# Mutations in a minibinder against YtkD

The target is the putative 8-oxo-dGTP diphosphatase YtkD from Clostridia.

Target sequence: MVKFYDSVDDSLLKFAVIFAMYDGKYIFCKHKQRDTFEIPGGHREENETIDDTAKRELYEETGAVDFEIEPVGVYSVTEKDNFNGAETFGMLYYANIRSFETELHSEIEKIIITDKVPENWTYPTIQPDIFQYVLNYLKKERMI

Starting binder sequence: MDEVDEIMRLARADTEESMEVLAEIAKRRRRRWMERQGTIELDRDELGMYYIGRLLDEDGLTVRELSRRQLRFMREFLLRQAEREARRRR

Co-folded model of the target and the binder:
């Protein structure tokens, strides 16, 4: 189950998820082994702020170097695998990417540029809700 | 002459004139990606190339206006892809 919050205590924030746009299109990552799509993001590391996590993950996942990024809100997920279900929290961001690094790599991961919302999500019970929440926020704020 | 052979020749020449021709190829490469109907799937290097193609094609930058790093990346990316294609054809 996915829930949304304006803010939570910083110590609860374990993930950053970035709704990224470039050239008027959505940016997604493709799962390494499945033919499914993901919103850029990842786990917070020791000794970094959640904002640091968002910036690092956006770079690591997409190669973005110049971008504007701002928080949108917080989401939580509660897993069905136990009766008390641990609630885990992530910070949601919007990023407008201006440029990508120009340096050759040996990466096999794929980045998706699209004006279409994917149907085949890596996390189909979570990612569509997160995506739609941020999309609605951006439209309401006239940021897109 | 074959586009693969032409790219290798131009990239190895590494002159301003050859870079201008490679820039035209970069623009066409990006247009081709865009023609794939709304969803473009690129690896990290291809994404860098897509960005350079946009600078040249839509933002109107010339080869002289690209940074030294951007020019080197364009040349090396196109050379590497052409070399891979040439090997597959053997």
């Amino acid at each position: 189950m996915v829930k949304f919050y304006d803010s939570v205590d910083d110590s609860l924030l374990k993930f950053a998820v970035i709704f990224a746009m470039y050239d008027g299109k959505y940016i997604f990552c493709k799962h390494k082994q499945r033919d499914t799509f993901e919103i850029p993001g990842g786990h917070r590391e020791e000794n970094e702020t959640i904002d640091d996590t968002a910036k690092r993950e956006l770079y690591e996942e997409t190669g973005a170097v110049d971008f504007e990024i701002e928080p949108v809100g917080v989401y939580s997920v509660t897993e069905k695998d136990n009766f008390n279900g641990a609630e885990t929290f992530g910070m949601l961001y919007y990023a407008n990417i201006r440029s990508f690094e120009t340096e050759l790599h040996s990466e096999i991961e794929k980045i998706i540029i699209t004006d279409k919302v994917p149907e085949n999500w890596t996390y189909p019970t979570i990612q569509p809700d997160i995506f739609q929440y941020v999309l609605n926020y951006l439209k309401k704020e006239r940021m897109i | 002459m074959d586009e693969v052979d032409e790219i290798m020749r131009l990239a190895r020449a590494d002159t301003e004139e050859s870079m201008e021709v490679l820039a035209e190829i970069a623009k066409r490469r990006r247009r081709r990606w865009m023609e794939r109907q709304g969803t473009i799937e690129l690896d990290r290097d291809e994404l860098g190339m897509y960005y350079i193609g946009r600078l040249l094609d839509e933002d109107g930058l010339t080869v002289r206006e690209l940074s030294r790093r951007q020019l080197r990346f364009m040349r090396e990316f196109l050379l590497r892809q052409a070399e891979r294609e040439a090997r597959r054809r053997r």

All structures and binding effects described here are computational predictions rather than laboratory measurements.

## Step 1: L47W

Leu47, in the binder's third helix, rests against target Phe100, Ile111 and Ile113. When L47W is introduced, predicted affinity falls sharply, and the starting design remains the parent. Tryptophan also reaches target Ile27 and Leu104, but binder Arg44 loses its hydrogen bond to the backbone of target Glu60. The large ring probably crowds this hydrophobic site.

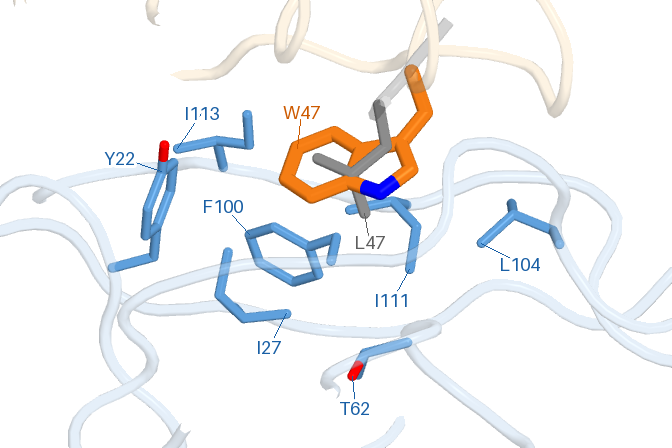
L47W near target Phe100, Ile111 and Ile113, with the old side chain gray, the new one orange and target residues blue. Only one of the repeated predictions is pictured each time, with dashes for its possible hydrogen bonds; the discussion ignores those that don't recur across predictions.

## Step 2: G48H

Binder Gly48, in the same helix, only grazes target Glu101 and Thr102. G48H pushes predicted binding steeply downward and is discarded. The variant cannot be placed reliably on the target, perhaps because an imidazole ring does not fit where the helix passes so close.

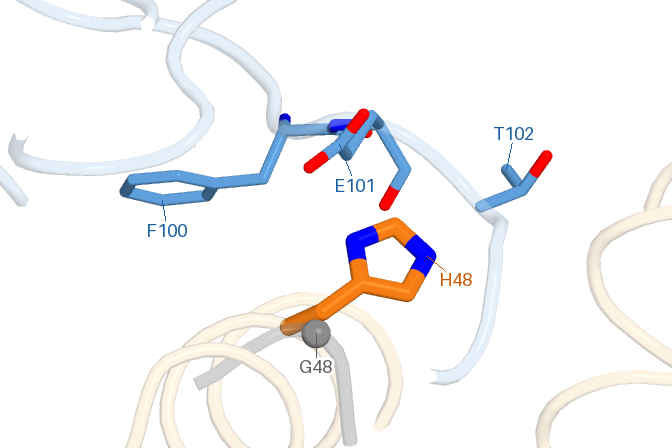
G48H near target Phe100, Glu101 and Thr102.

## Step 3: F73I

Phe73, in the binder's fourth helix, lies across target Thr102, Glu103 and Leu104. The predicted effect of F73I on binding is negative, so phenylalanine stays. Isoleucine keeps only a faint contact with Thr102, suggesting that a shorter, branched side chain cannot cover this loop as the flat ring does.

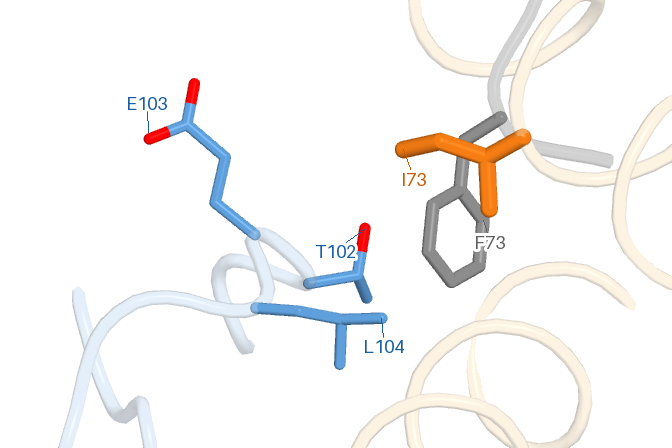
F73I near target Thr102, Glu103 and Leu104.

## Step 4: Y51V

Tyr51, in the binder's third helix, contacts target Ser99 and Phe100. Variant Y51V behaves computationally as a compromised binder and is set aside. Valine retains Phe100 but misses Ser99, and binder Leu47 and Ile52 also lose contacts. The ring's reach and breadth probably help seat this helix.

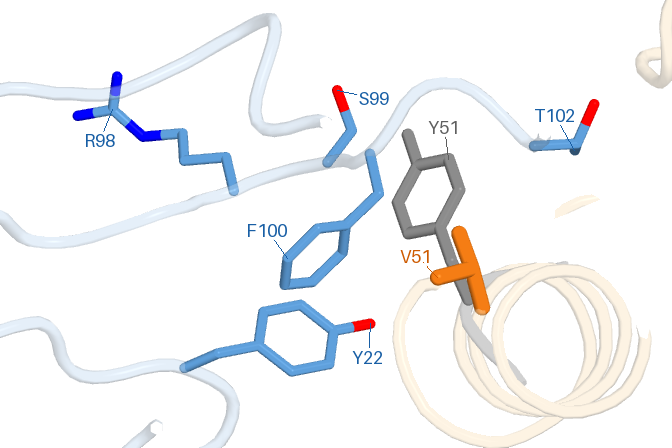
Y51V near target Ser99 and Phe100.

## Step 5: F77V

Phe77, in the binder's fourth helix, leans on target Leu104. With F77V in the binder, predicted affinity rises, and this variant becomes the parent. Valine hardly reaches Leu104, which binder Glu76 now contacts, while binder Asp45 loses a hydrogen bond to target His105. The contacts do not clearly explain the gain, though less bulk may let the helix settle better.

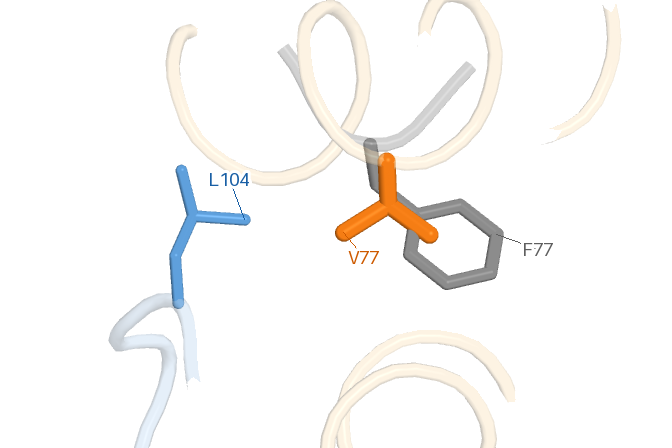
F77V near target Leu104.

## Step 6: Y51L

In the new parent, binder Tyr51 still meets target Ser99 and Phe100. Y51L drives predicted binding far downward and is dropped. No dependable complex emerges. Together with the valine result, this suggests that hydrophobicity alone cannot replace tyrosine's shape or hydroxyl group.

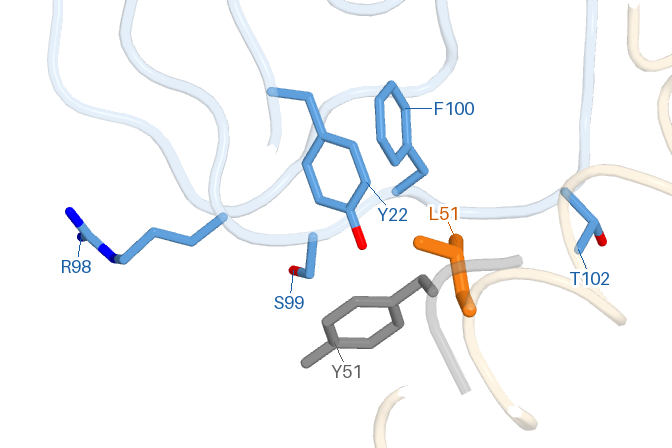
Y51L near target Ser99 and Phe100.

## Step 7: E41D

Glu41, on the binder's strand, contacts target Lys30 and Ile112, forming a salt bridge with the lysine while lying near the like-charged target Asp35. The modelled effect of E41D on binding is strongly negative, and glutamate is retained. Aspartate keeps the salt bridge and the Ile112 contact, so contacts explain little. Its shorter reach and lower strand propensity may be responsible.

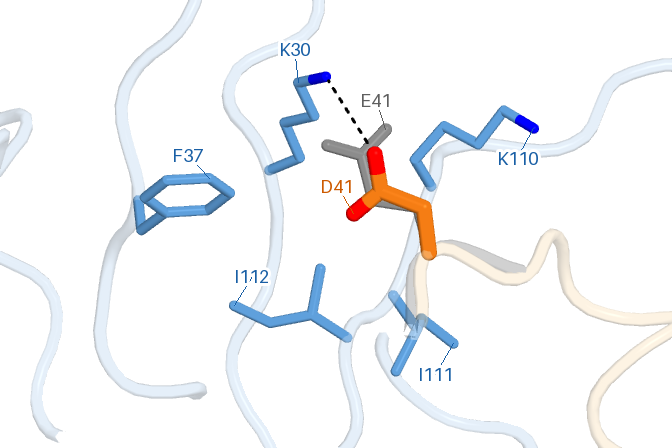
E41D near target Lys30 and Ile112.

## Step 8: L42A

Binder Leu42 pairs with target Ile111 through a backbone hydrogen bond. Variant L42A is predicted to be a severely compromised binder and is not kept. That bond survives, but binder Gly38 loses its backbone bond to target Asp115, and binder Tyr50 leaves target Ile113. Leucine may brace the strand and the adjoining helix.

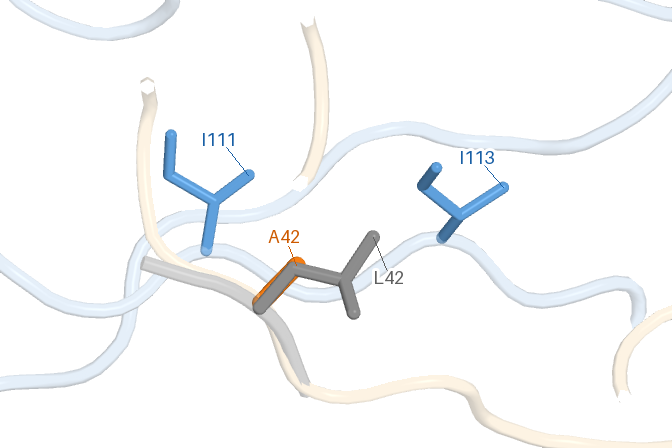
L42A near target Ile111 and Ile113.

## Step 9: D45Y

Asp45, early in the binder's third helix, contacts target Leu104 and hydrogen-bonds to the backbone of target His105. When D45Y is introduced, computed affinity drops substantially, leaving the parent unchanged. Tyrosine keeps both interactions and also lies against His105, but binder Arg44 loses target Thr62 and His105. The ring probably displaces its neighbor.

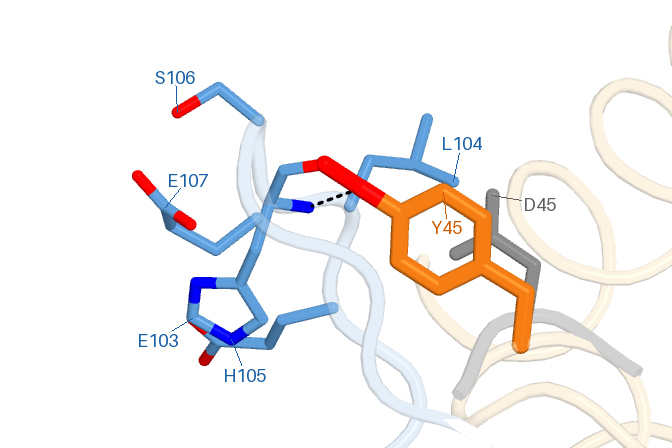
D45Y near target Leu104 and His105.

## Step 10: R69L

Arg69, in the binder's fourth helix, forms a salt bridge with target Glu103. R69L sends predicted binding sharply downward, so arginine stays. Leucine merely brushes target Thr102, and binder Arg80 loses target Leu104. Removing a long, positive partner for this acidic loop is the likely cost.

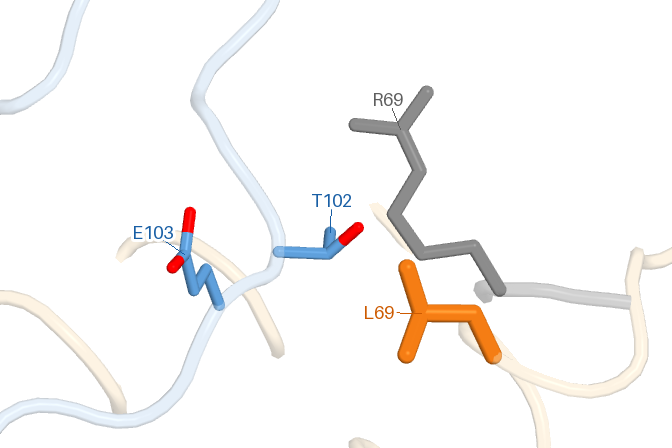
R69L near target Thr102 and Glu103.

## Step 11: T39E

Thr39, on the binder's strand, touches and hydrogen-bonds to target Thr114. The expected effect of T39E on binding is negative, and it is not adopted. Glutamate contacts target Ile112 instead, and binder Gly38 loses its bonds to target Thr114 and Asp115. Threonine's hydroxyl and strand-favoring shape probably secure this end of the pairing.

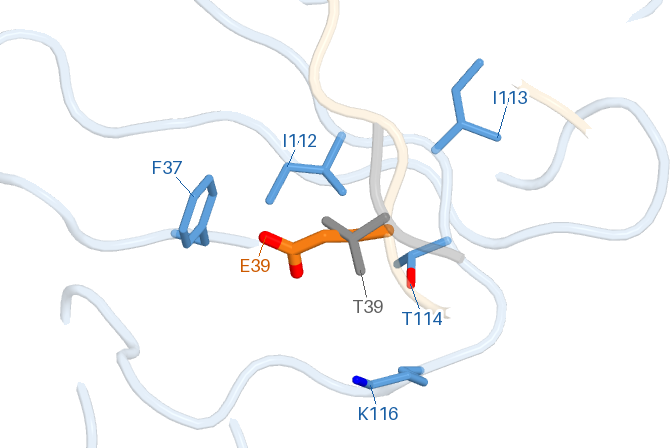
T39E near target Ile112 and Thr114.

## Step 12: L47A

Binder Leu47 again starts against target Phe100, Ile111 and Ile113. Variant L47A is modelled as a weaker binder, so leucine remains. Alanine keeps Phe100 and Ile111 but falls short of Ile113. It appears to underfill a site that tryptophan overfills.

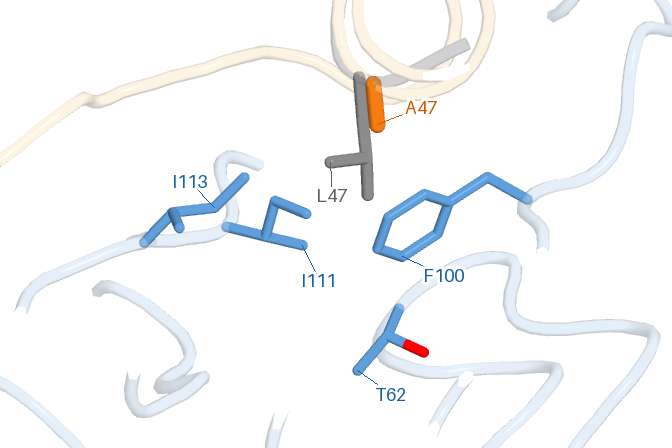
L47A near target Phe100, Ile111 and Ile113.

## Step 13: F73Y

Binder Phe73 still spans target Thr102, Glu103 and Leu104. With F73Y, predicted affinity falls, and the parent stands. Tyrosine touches the same residues, so its contacts do not account for the loss. The added hydroxyl may be costly to bury, and a ring alone is evidently insufficient.

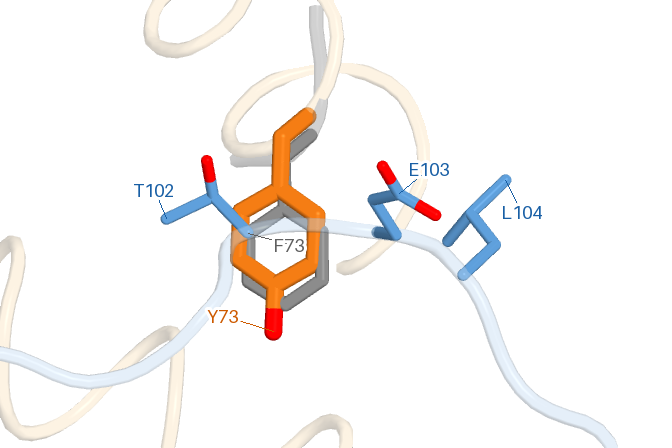
F73Y near target Thr102, Glu103 and Leu104.

## Step 14: Q70E

Gln70, in the binder's fourth helix, makes only glancing contact with target Thr102. Q70E pushes predicted binding upward and joins F77V in the parent. Glutamate sits more fully against Thr102, although binder Arg44 loses a salt bridge to target Glu107. The closer fit may help, and the new charge forms no salt bridge with the target.

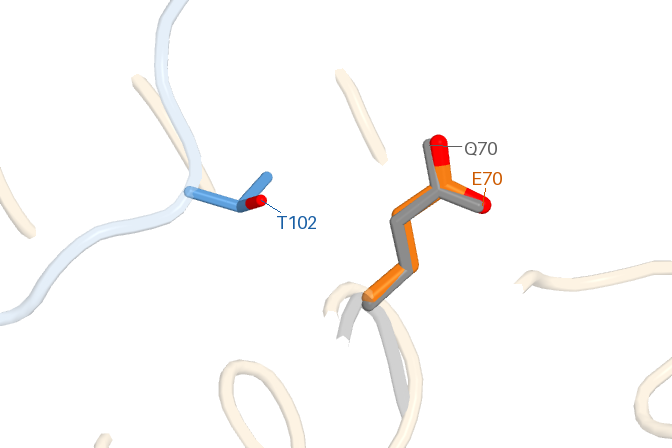
Q70E near target Thr102.

## Step 15: D45N

In this parent, binder Asp45 contacts target Leu104 and His105 and hydrogen-bonds to the latter's backbone. The predicted effect of D45N on binding is positive, and it is carried forward. Asparagine keeps the Leu104 contact and the hydrogen bond. Target Glu107 gains a salt bridge with binder Arg84, though it also approaches the like-charged binder Asp43. Removing negative charge beside an acidic loop, without tyrosine's bulk, plausibly explains the gain.

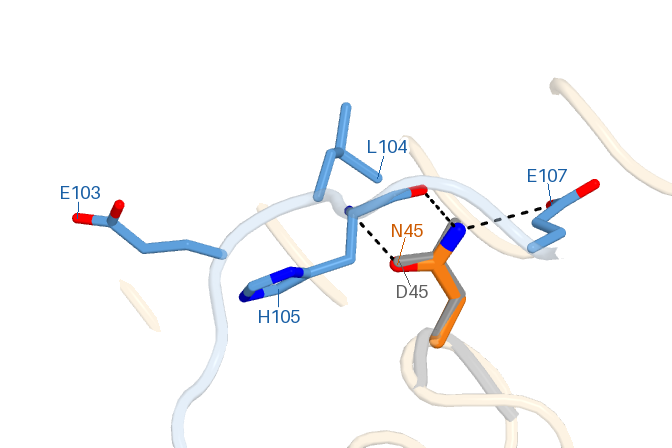
D45N near target Leu104, His105 and Glu107.

## Step 16: I40L

Ile40, on the binder's strand, pairs backbone to backbone with target Ile113. Variant I40L is predicted to be roughly equivalent to the parent, which is retained. Leucine preserves the bond and adds side-chain contact with Ile113. The backbone probably matters more here than the choice between these isomers.

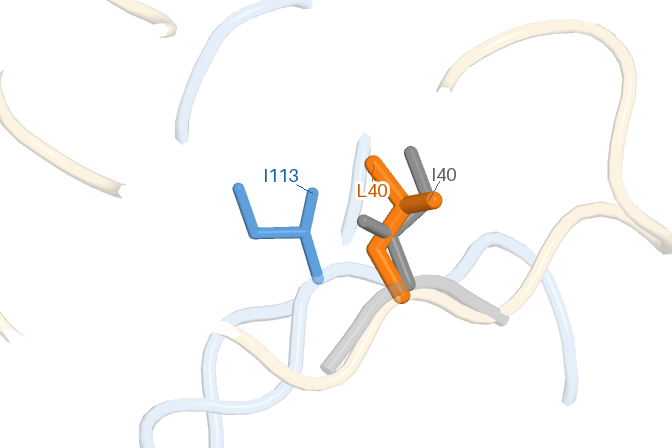
I40L near target Ile113.

## Step 17: G38P

Gly38, in the loop preceding the binder's strand, hydrogen-bonds through its backbone to target Thr114 and Asp115. When G38P is introduced, predicted affinity falls steeply, and glycine is kept. The variant's position on the target is left uncertain. Proline lacks an amide hydrogen and restricts the backbone, either of which could disrupt the entry into the strand.

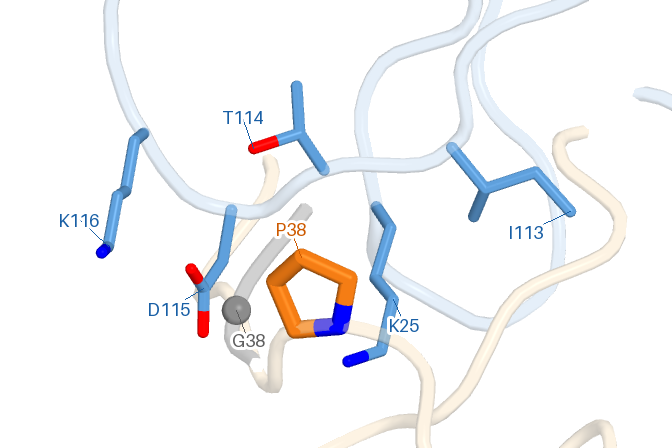
G38P, laid onto the parent's pose, near target Thr114 and Asp115.

## Step 18: G48A

Binder Gly48 now lightly touches only target Glu101. G48A leaves predicted binding essentially where it was and is not adopted. Alanine skims target Phe100 and Glu101. There seems to be room for a methyl group here, though not for histidine.

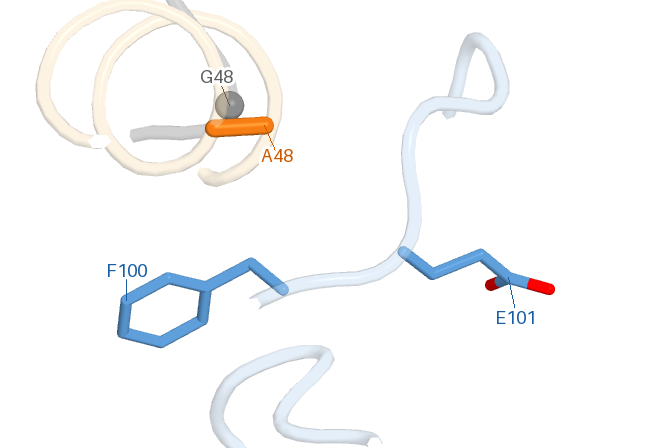
G48A near target Phe100 and Glu101.

## Final design: D45N+Q70E+F77V

The best design is the parent produced in step 15. Its modelled interface is confident, and it is predicted to bind much better than the starting design.

Final binder sequence: MDEVDEIMRLARADTEESMEVLAEIAKRRRRRWMERQGTIELDRNELGMYYIGRLLDEDGLTVRELSRRELRFMREVLLRQAEREARRRR

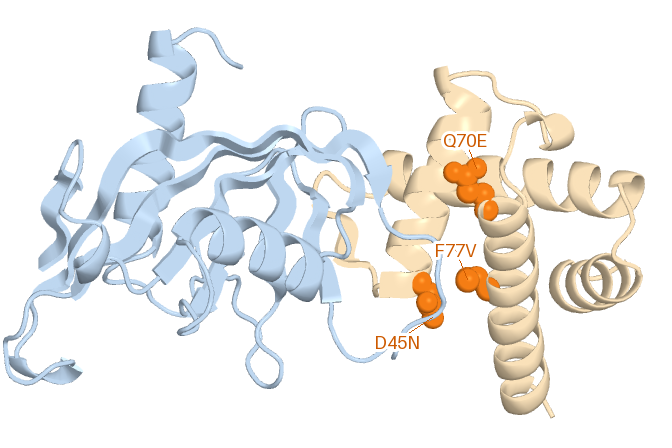
The final complex, with the target pale blue, the binder pale orange and the side chains changed by D45N+Q70E+F77V as orange spheres.

## What the target wants from a binder

The predictions favor a binder strand paired with target Ile111 through Asp115. On the binder, this calls for flexible glycine at 38, hydrogen-bonding threonine at 39, glutamate at 41 facing target Lys30, and leucine at 42. Position 40 accepts isoleucine or leucine.

Against the hydrophobic surface around target Phe100, they favor a medium-sized leucine at binder position 47, glycine or alanine at 48, and tyrosine at 51. Binder Arg30, Arg44, Tyr50 and Arg54 also contribute contacts, but no mutation tests them.

Along the acidic target loop from Glu101 to Glu107, the preferred binder residues are compact, neutral asparagine at 45, positive arginine at 69, glutamate at 70, phenylalanine at 73 and the smaller valine at 77.

The predictions argue against bulky rings at binder positions 45, 47 and 48, shorter side chains at 41, 42, 47 and 51, proline at 38, glutamate at 39, losing the charge at 69, and isoleucine or tyrosine at 73. Fit appears to matter more than added contact, since tryptophan at 47 touches more of the target yet is predicted to bind far worse.